Editing an antibody against L-rhamnose mutarotase

How does an antibody grip a surface crowded with charges? This site on bacterial L-rhamnose mutarotase spreads acidic and basic side chains over helices and loops, with a few aromatic rings among them. Polar groups are comfortable in water, so a binder that covers them generally has to replace the partners they lose.

The target sequence is: MKRKASIMFVHQDKYEEYKQRHDDIWPEMAEALKAHGAHHYSIFLDEETGRLFAYLEIEDEEKWRKMADTEVCQRWWKSMAPLMKTNSDFSPVAIDLKEVFYLD

The starting antibody Fv is: VH: QVQLLESGGKLVKPGGSLRLSCAASGFTFSDSSMIWIRQAPGKGLEWISYIFGRSNVKIYADSLMGRFTISRDNAKNSLYLQMNSLRTEDTAVYYCARDSFNNDDDDDTPEYSVHWGQGTLVTVSS VL: DIVMTQSPLSLPVTPGEPASISCRSSQSLLGSGGTTLVEWYLQKPGQSPQLLIYLTSYRASGVPDRFSGSGSGTDFTLKISRVEAEDAGVYYCMQFSPYGYTFGGGTKVEIK

Predicted structure:
């Protein structure tokens, strides 16, 4: 499996709602994430800056890239757009991070 | 200024086909999600189809699945609705619309809007 | 598809008085926390619809603060704290969820 990390951005007054929406994640969305090979998916919030640090492990990069082509992912992105920084297609603005250390 | 202009509405016999167009200007069309909605005379709004920007994922109302096809031509800034096997119940004003969300700056007040065209009338009658 | 049932069908209102419009979904939409993809639209006579409220409670740009939305689960409400003559028209709720996209049947607000 490959380890992936990225930064996303939640609006300052939307922290609690962001968490609540993920606590109540759509079952169809959770199923789609797993079906596209996601494991150990965690999102951490830096409350001082609104940065979201996402970490997950994926089975296969090609399989994972197809997640964005699903109806449920597109609907989820649109539903989350008011809470966070997004591109004009509702996808989250994200900065991919480079792995600089791993200890087994 | 966002502008959306529907065209192609006319009188068609039951069982016929018709393609509607929506000409768009004033925004980056290829990145924008687009919608078709209809309104039968004297009746309420009915959502038909949605096409997401960039991904081109398409969603249809269940009752219309298989008869109507949404498509776009980004080079022409145009949205289309292909309607086949038309029925008298399909008589309506057809609107195109654009979802818009300005979320690029550090402002905590994001702007969401839906811009509608003026509509084009489709009449299905023998 | 989810059915959105609006009430009342017609709402005559005296200018300056409050108004309240209900919308009920046939199934519970999103879970607790009030996070539901419900929008409210106004269609004034002879015009295309315009967005008033999105995500149940957020006002769209340029919408006066006399309009407010609330609700969760199956029950959603649009309130106008003090109706003005320009508020006349037909109001629609709409849901956007994993279960589909549907409008309510509409509520005609008339100024007496």
């Amino acid at each position: 499996m490959k380890r992936k990390a990225s930064i996303m951005f939640v609006h300052q007054d939307k922290y609690e709602e962001y968490k609540q929406r993920h606590d109540d994640i759509w079952p169809e969305m959770a199923e789609a994430l797993k079906a596209h090979g996601a494991h150990h998916y965690s999102i951490f919030l830096d409350e001082e800056t609104g940065r979201l640090f996402a970490y997950l492990e994926i089975e296969d990069e090609e399989k994972w890239r197809k997640m964005a082509d699903t109806e449920v992912c597109q609907r989820w992105w649109k539903s989350m757009a008011p809470l966070m920084k997004t591109n004009s297609d509702f996808s989250p603005v994200a900065i991919d991070l480079k792995e600089v250390f791993y200890l087994d | 200024q966002v502008q959306l202009l529907e065209s192609g509405g006319k009188l068609v016999k039951p069982g016929g086909s018709l393609r509607l167009s929506c000409a768009a200007s004033g925004f980056t069309f290829s990145d924008s999600s687009m919608i078709w909605i209809r309104q039968a005379p004297g009746k309420g709004l009915e959502w038909i189809s949605y096409i997401f920007g960039r991904s081109n994922v398409k969603i249809y109302a269940d009752s219309l699945m298989g008869r109507f096809t949404i498509s776009r031509d980004n080079a022409k800034n145009s949205l289309y609705l292909q309607m086949n096997s038309l029925r008298t119940e399909d008589t309506a004003v057809y609107y195109c619309a654009r979802d818009s969300f300005n979320n690029d700056d550090d402002d905590d007040t994001p702007e969401y809007s839906v811009h509608w065209g003026q509509g084009t009338l489709v009449t299905v009658s023998s | 598809d989810i059915v959105m049932t609006q009430s009342p069908l017609s709402l005559p209102v005296t200018p300056g008085e409050p108004a309240s419009i209900s919308c009920r979904s046939s199934q519970s939409l999103l879970g607790s926390g009030g996070t539901t993809l419900v929008e409210w639209y106004l269609q004034k006579p002879g015009q295309s619809p315009q967005l008033l409220i999105y995500l149940t409670s957020y006002r769209a740009s340029g919408v006066p603060d006399r309009f407010s939305g609330s609700g969760s689960g199956t029950d959603f409400t649009l309130k106008i704290s003090r109706v003005e003559a320009e508020d006349a028209g037909v109001y629609y709720c709409m849901q956007f969820s994993p279960y589909g996209y549907t409008f309510g049947g509409g509520t005609k607000v008339e100024i007496k």

Residues are numbered sequentially along each chain, not by an antibody scheme. Every binding verdict here comes from a prediction, as does every structure, and none is measured. Each design is made from, and compared with, the best so far, called the working design.

Under heavy-chain F52L + light-chain L30Q, predicted affinity for the target goes down. In the starting design, heavy-chain Phe52 in CDR-H2 rests against target Gln74 and Arg75, while light-chain Leu30 has no lasting contact. The variant cannot be placed reliably on the target. Losing the broad aromatic face may be costly, but the two edits cannot be separated, and both are dropped.

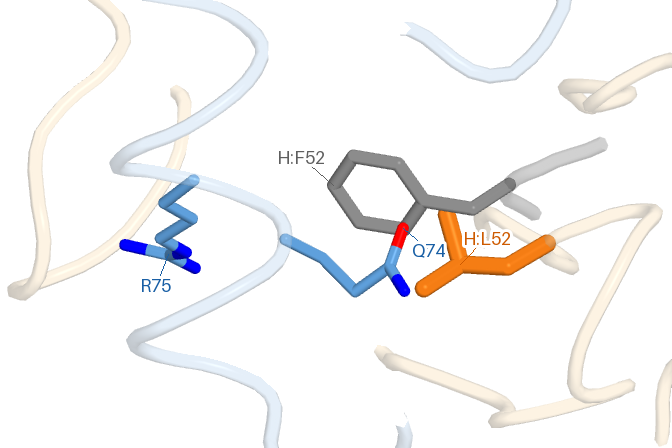
Heavy-chain F52L beside target Gln74 and Arg75, with the old side chain gray, the new one orange and target residues blue. The close-ups each come from a single predicted structure, whose polar contacts are dashed; some don't hold up in repeat predictions, and the text doesn't count them.

For heavy-chain S33N + D99N + light-chain T35I, the computed binding verdict is unfavorable. Heavy-chain Ser33 and light-chain Thr35 only graze the target, but heavy-chain Asp99 in CDR-H3 forms a salt bridge with target Lys78. Asparagine keeps the shape of aspartate without its charge, a plausible cost, although the new geometry is uncertain. The starting design stays.

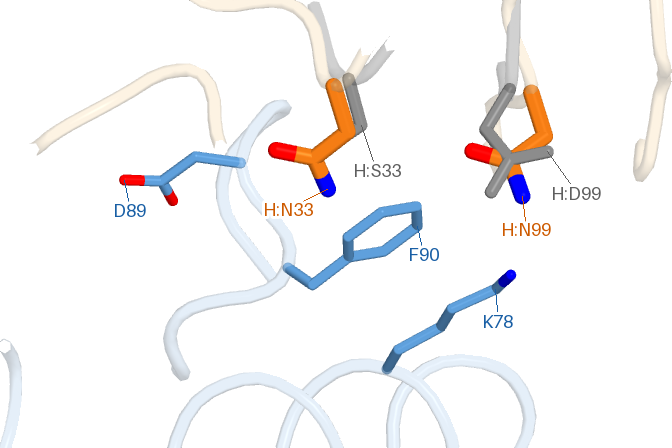
Heavy-chain D99N + S33N in an overlay with target Lys78, Asp89 and Phe90.

Light-chain T35V + P98K probably improves binding, according to the prediction. Pro98 in CDR-L3 lies against target Trp26 and hydrogen-bonds through its backbone to target Arg75. Its replacement, lysine, lies along Arg75 and reaches target Glu28 for a salt bridge. Val35 makes no steady contact, while elsewhere heavy-chain Tyr112 meets target Phe90. The new charge pair may help, but neither edit is tested alone. Both enter the working design.

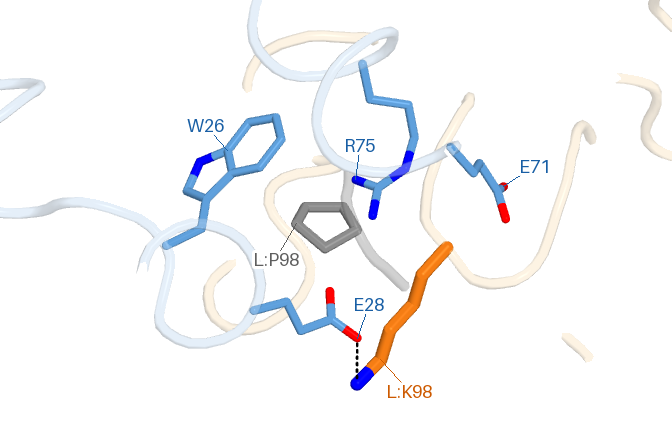
Light-chain P98K with target Trp26, Glu28, Glu71 and Arg75.

After heavy-chain V57T + light-chain K98P, the binder is expected to hold the target more loosely than the working design does. Heavy-chain Val57 in CDR-H2 touches target Asp69 and Glu71, and threonine swaps one of its methyl groups for a hydroxyl. Restoring proline removes the charge that pairs with target Glu28. With no dependable model of the complex, blame cannot be assigned, and neither edit is kept.

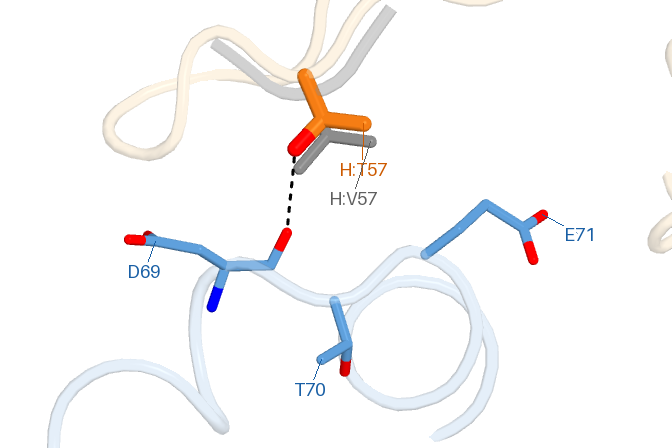
Heavy-chain V57T beside target Asp69, Thr70 and Glu71.

I'd call heavy-chain D31L + light-chain K98H a predicted loser for binding. Heavy-chain Asp31 in CDR-H1 only brushes target Ser88 and Asp89, and leucine brings a hydrocarbon to that polar edge. Histidine is shorter than lysine and mostly uncharged, so it is a less likely partner for target Glu28. Either could matter, but the new contacts are unresolved. The design is set aside.

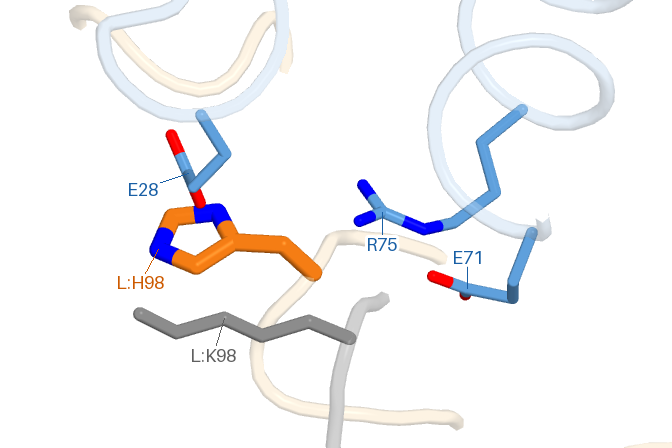
Light-chain K98H with target Glu28, Glu71 and Arg75.

With heavy-chain D31Q + V57F + light-chain Y58Q introduced, modelled affinity falls sharply. Heavy-chain Asp31 and light-chain Tyr58 make only glancing contacts, the latter with target Lys14, Glu17 and Leu83. Phenylalanine adds nonpolar bulk where valine meets two target acids. No trustworthy placement emerges, and the old contacts do not explain so large a loss. All three edits are discarded.

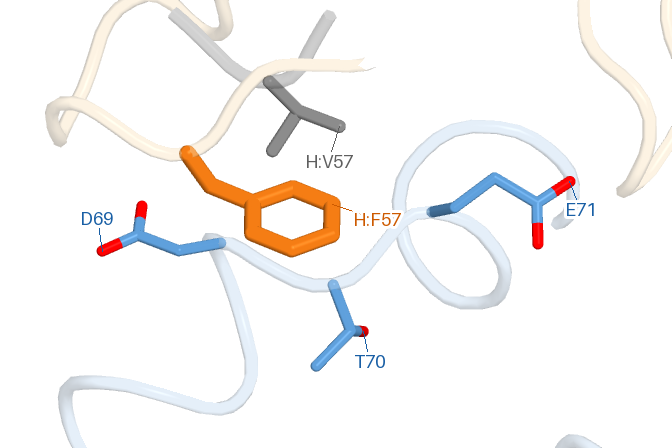
Heavy-chain V57F beside target Asp69, Thr70 and Glu71.

Under heavy-chain V57Y + N102H, predicted affinity holds steady. Tyr57 touches target Asp69 and Glu71 just as valine does, and position 102 in CDR-H3 has no regular partner before or after. A ring can apparently fit at heavy-chain 57, so bulk alone is a poor explanation for the preceding loss. The working design is unchanged.

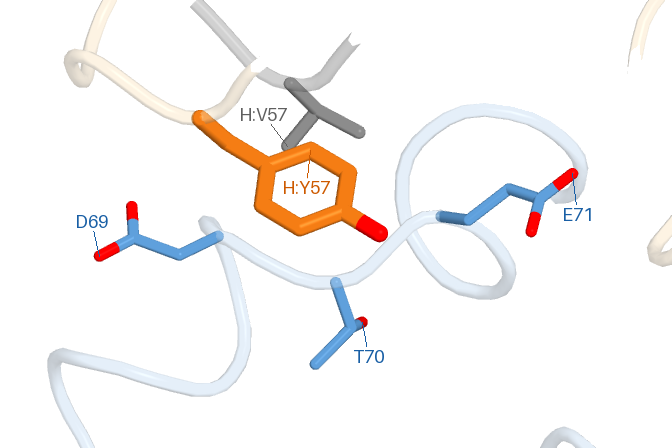
Heavy-chain V57Y beside target Asp69, Thr70 and Glu71.

For heavy-chain D105T + light-chain K98N, the computed verdict is neutral. Heavy-chain Thr105 in CDR-H3 gains a faint contact with target Lys85. Light-chain Asn98 gives up the bridge to target Glu28 but recovers the contacts that proline makes with target Trp26 and Arg75. This suggests that the bridge is replaceable, as exposed charge pairs often are. Neither edit is carried forward.

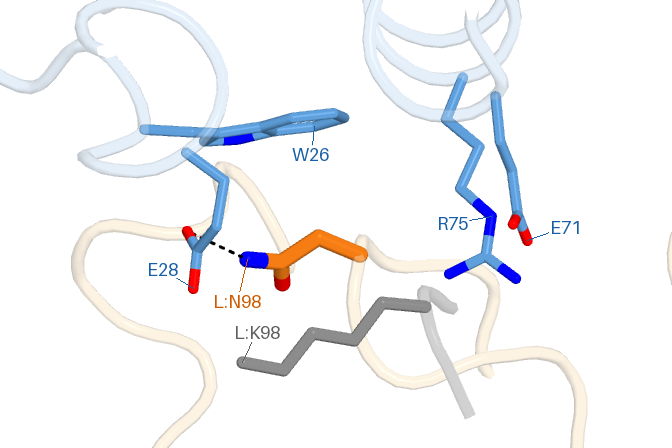
Light-chain K98N with target Trp26, Glu28, Glu71 and Arg75.

Light-chain G31A + G33D is predicted to improve binding greatly. The two CDR-L1 glycines hardly reach the target, whereas Ala31 sits against target Trp26 and Asp33 nestles among target Arg21, Asp24 and Trp26. The aspartate forms a salt bridge with Arg21 and a hydrogen bond with Trp26, and its backbone bonds to target Gln20 and the Asp24 backbone. Neighboring light-chain Ser32 also bonds to that backbone.

Replacing glycines may both stiffen the loop and supply matching side chains, though each edit's share is unknown. The gain comes even as light-chain Lys98 loses its salt bridge. Both edits join the working design.

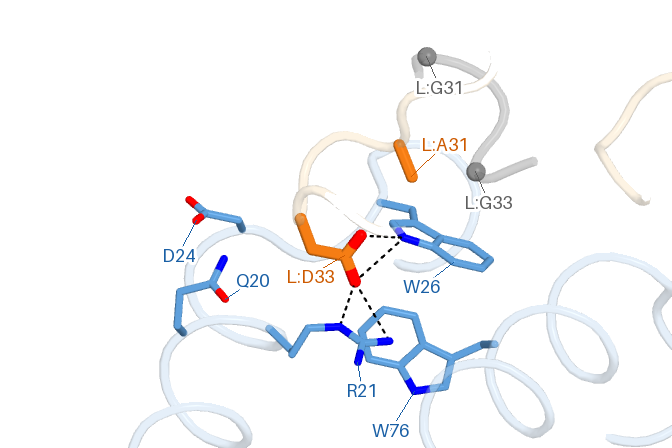
Light-chain G31A + G33D in an overlay with target Gln20, Arg21, Asp24, Trp26 and Trp76.

After heavy-chain S33N + F101Y, the binder is expected to hold on about as tightly as the working design does. Ser33 in CDR-H1 only skims target Gln74, while Asn33 hydrogen-bonds to the backbone of target Asp89. Tyr101 in CDR-H3 keeps phenylalanine's contacts with target Ala81, Thr86, Ser88 and Phe90 and adds a bond to the Ala81 backbone. These bonds may merely repay the cost of displacing water. The pair is not adopted.

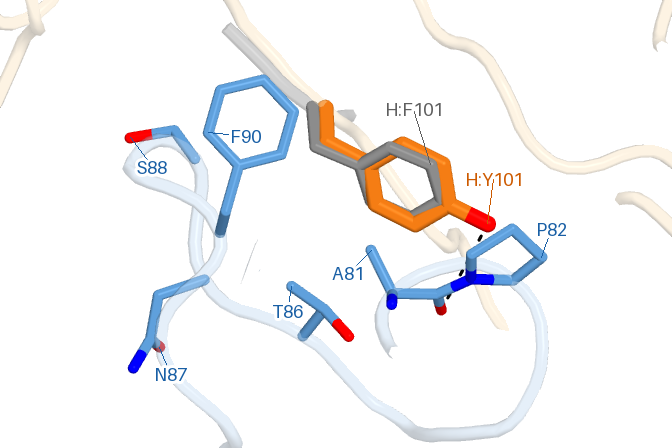
Heavy-chain F101Y among target Ala81, Thr86, Ser88 and Phe90.

I'd call heavy-chain D99Y + N103Q + light-chain K98Y a loser by a wide margin in predicted binding. Heavy-chain Asn103 and light-chain Lys98 touch the target only lightly at this stage. Heavy-chain Asp99, however, pairs with target Lys78 and lies against target Phe90. The variant has no reliable structure, but this is another losing design that removes that charge, which points to its value without proving it. The edits are rejected.

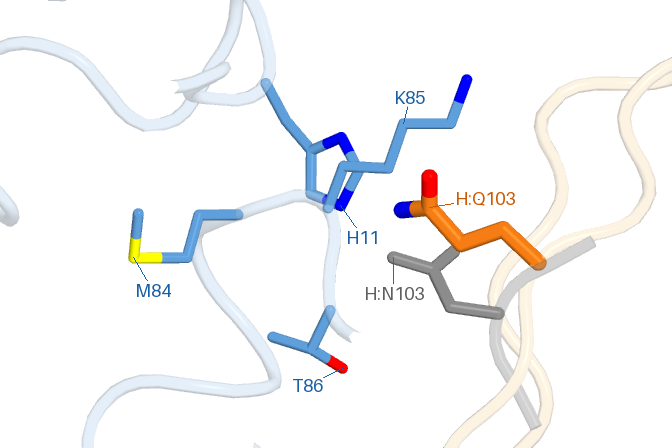
Heavy-chain N103Q near target His11, Met84, Lys85 and Thr86.

With heavy-chain F52L + N56R + light-chain V35W introduced, computed affinity falls steeply. Heavy-chain Phe52 now spans target Asp69, Thr70, Glu71 and Gln74, and leucine loses Thr70 and Glu71. Heavy-chain position 56 has no steady partner either way. Light-chain Trp35 loses valine's contact with target Arg21, and nearby light-chain Ala31 and Ser32 lose contacts along target Asp24 to Trp26. Thinner packing and a disturbed CDR-L1 may both contribute. The working design stands.

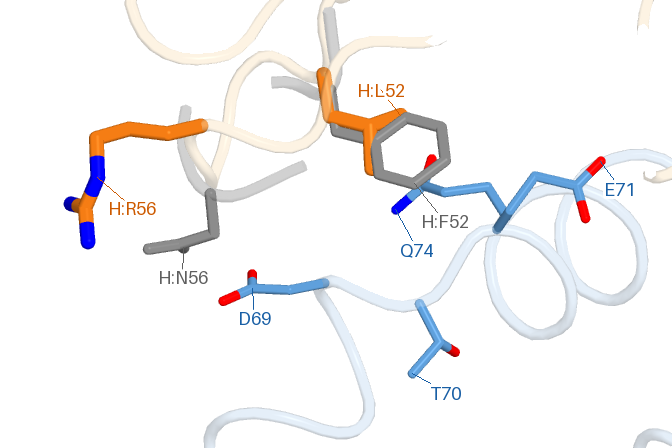
Heavy-chain F52L + N56R with target Asp69, Thr70, Glu71 and Gln74.

Under heavy-chain S33N + V57T + F101Y, predicted affinity goes up. Tyr101 again bonds to the backbone of target Ala81, while Asn33 makes only light contacts. Where valine simply leans on target Asp69, Thr57 hydrogen-bonds to its backbone. Since S33N + F101Y is neutral on the same working design, V57T appears to make the difference in this setting. Its earlier loss may reflect the accompanying light-chain K98P or the different background. All three edits are kept.

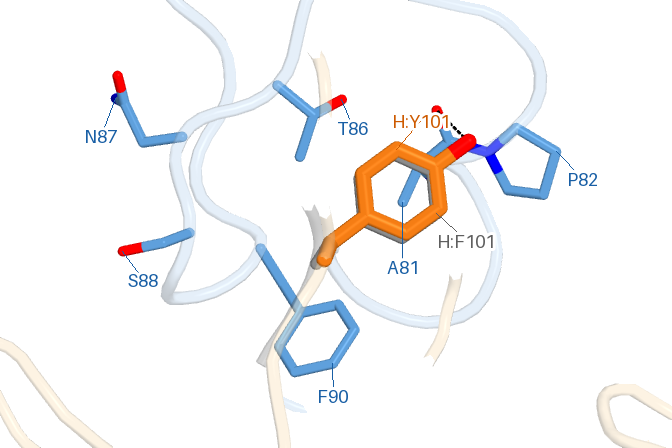
Heavy-chain F101Y with target Ala81, Pro82, Thr86, Asn87, Ser88 and Phe90.

For heavy-chain Y112W + light-chain T36V + T56N, the modelled verdict is favorable. Heavy-chain Tyr112 in CDR-H3 touches target Phe90, and the larger tryptophan also reaches target Lys78. Heavy-chain Asn33 gains a bond to the backbone of target Asp89. Neither light-chain position has a steady contact before or after, so tryptophan is the likeliest contributor, though indirect effects remain possible. The three edits are carried forward.

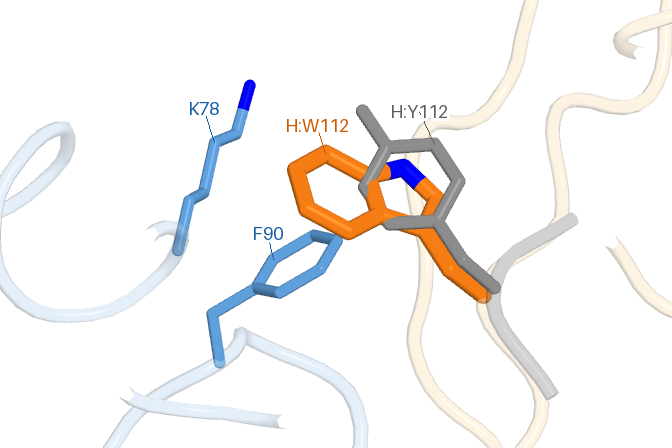
Heavy-chain Y112W beside target Lys78 and Phe90.

This design is the best overall, with predicted binding far better than that of the start. Its sequence is: VH: QVQLLESGGKLVKPGGSLRLSCAASGFTFSDSNMIWIRQAPGKGLEWISYIFGRSNTKIYADSLMGRFTISRDNAKNSLYLQMNSLRTEDTAVYYCARDSYNNDDDDDTPEWSVHWGQGTLVTVSS VL: DIVMTQSPLSLPVTPGEPASISCRSSQSLLASDGVVLVEWYLQKPGQSPQLLIYLNSYRASGVPDRFSGSGSGTDFTLKISRVEAEDAGVYYCMQFSKYGYTFGGGTKVEIK

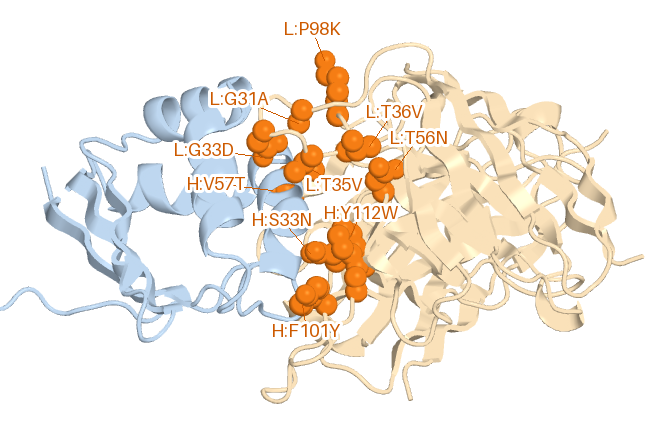
The whole final complex, with the target pale blue, the binder pale orange and side chains that differ from the start as orange spheres.

The predictions favor a binder that engages three patches. Against target Arg21, Asp24 and Trp26, they favor compact light-chain residues: alanine at 31, a hydrogen-bonding serine at 32, aspartate at 33 and valine at 35. Around target Lys78 and Phe90, they favor an acid at heavy-chain 99 with aromatic rings at 101 and 112, while heavy-chain Tyr50 bonds to Lys78 and heavy-chain Arg54 pairs with target Asp89. Along target Asp69 to Gln74, they favor phenylalanine at heavy-chain 52 and a small hydroxyl-bearing side chain at 57.

The changes to avoid, each seen only alongside other edits, are removing the charge at heavy-chain 99, trading the ring at heavy-chain 52 for leucine and placing a bulky ring at light-chain 35. An added salt bridge or hydrogen bond does not by itself ensure better predicted binding. The largest predicted gain comes where packing, charge pairing and backbone hydrogen bonds arrive together.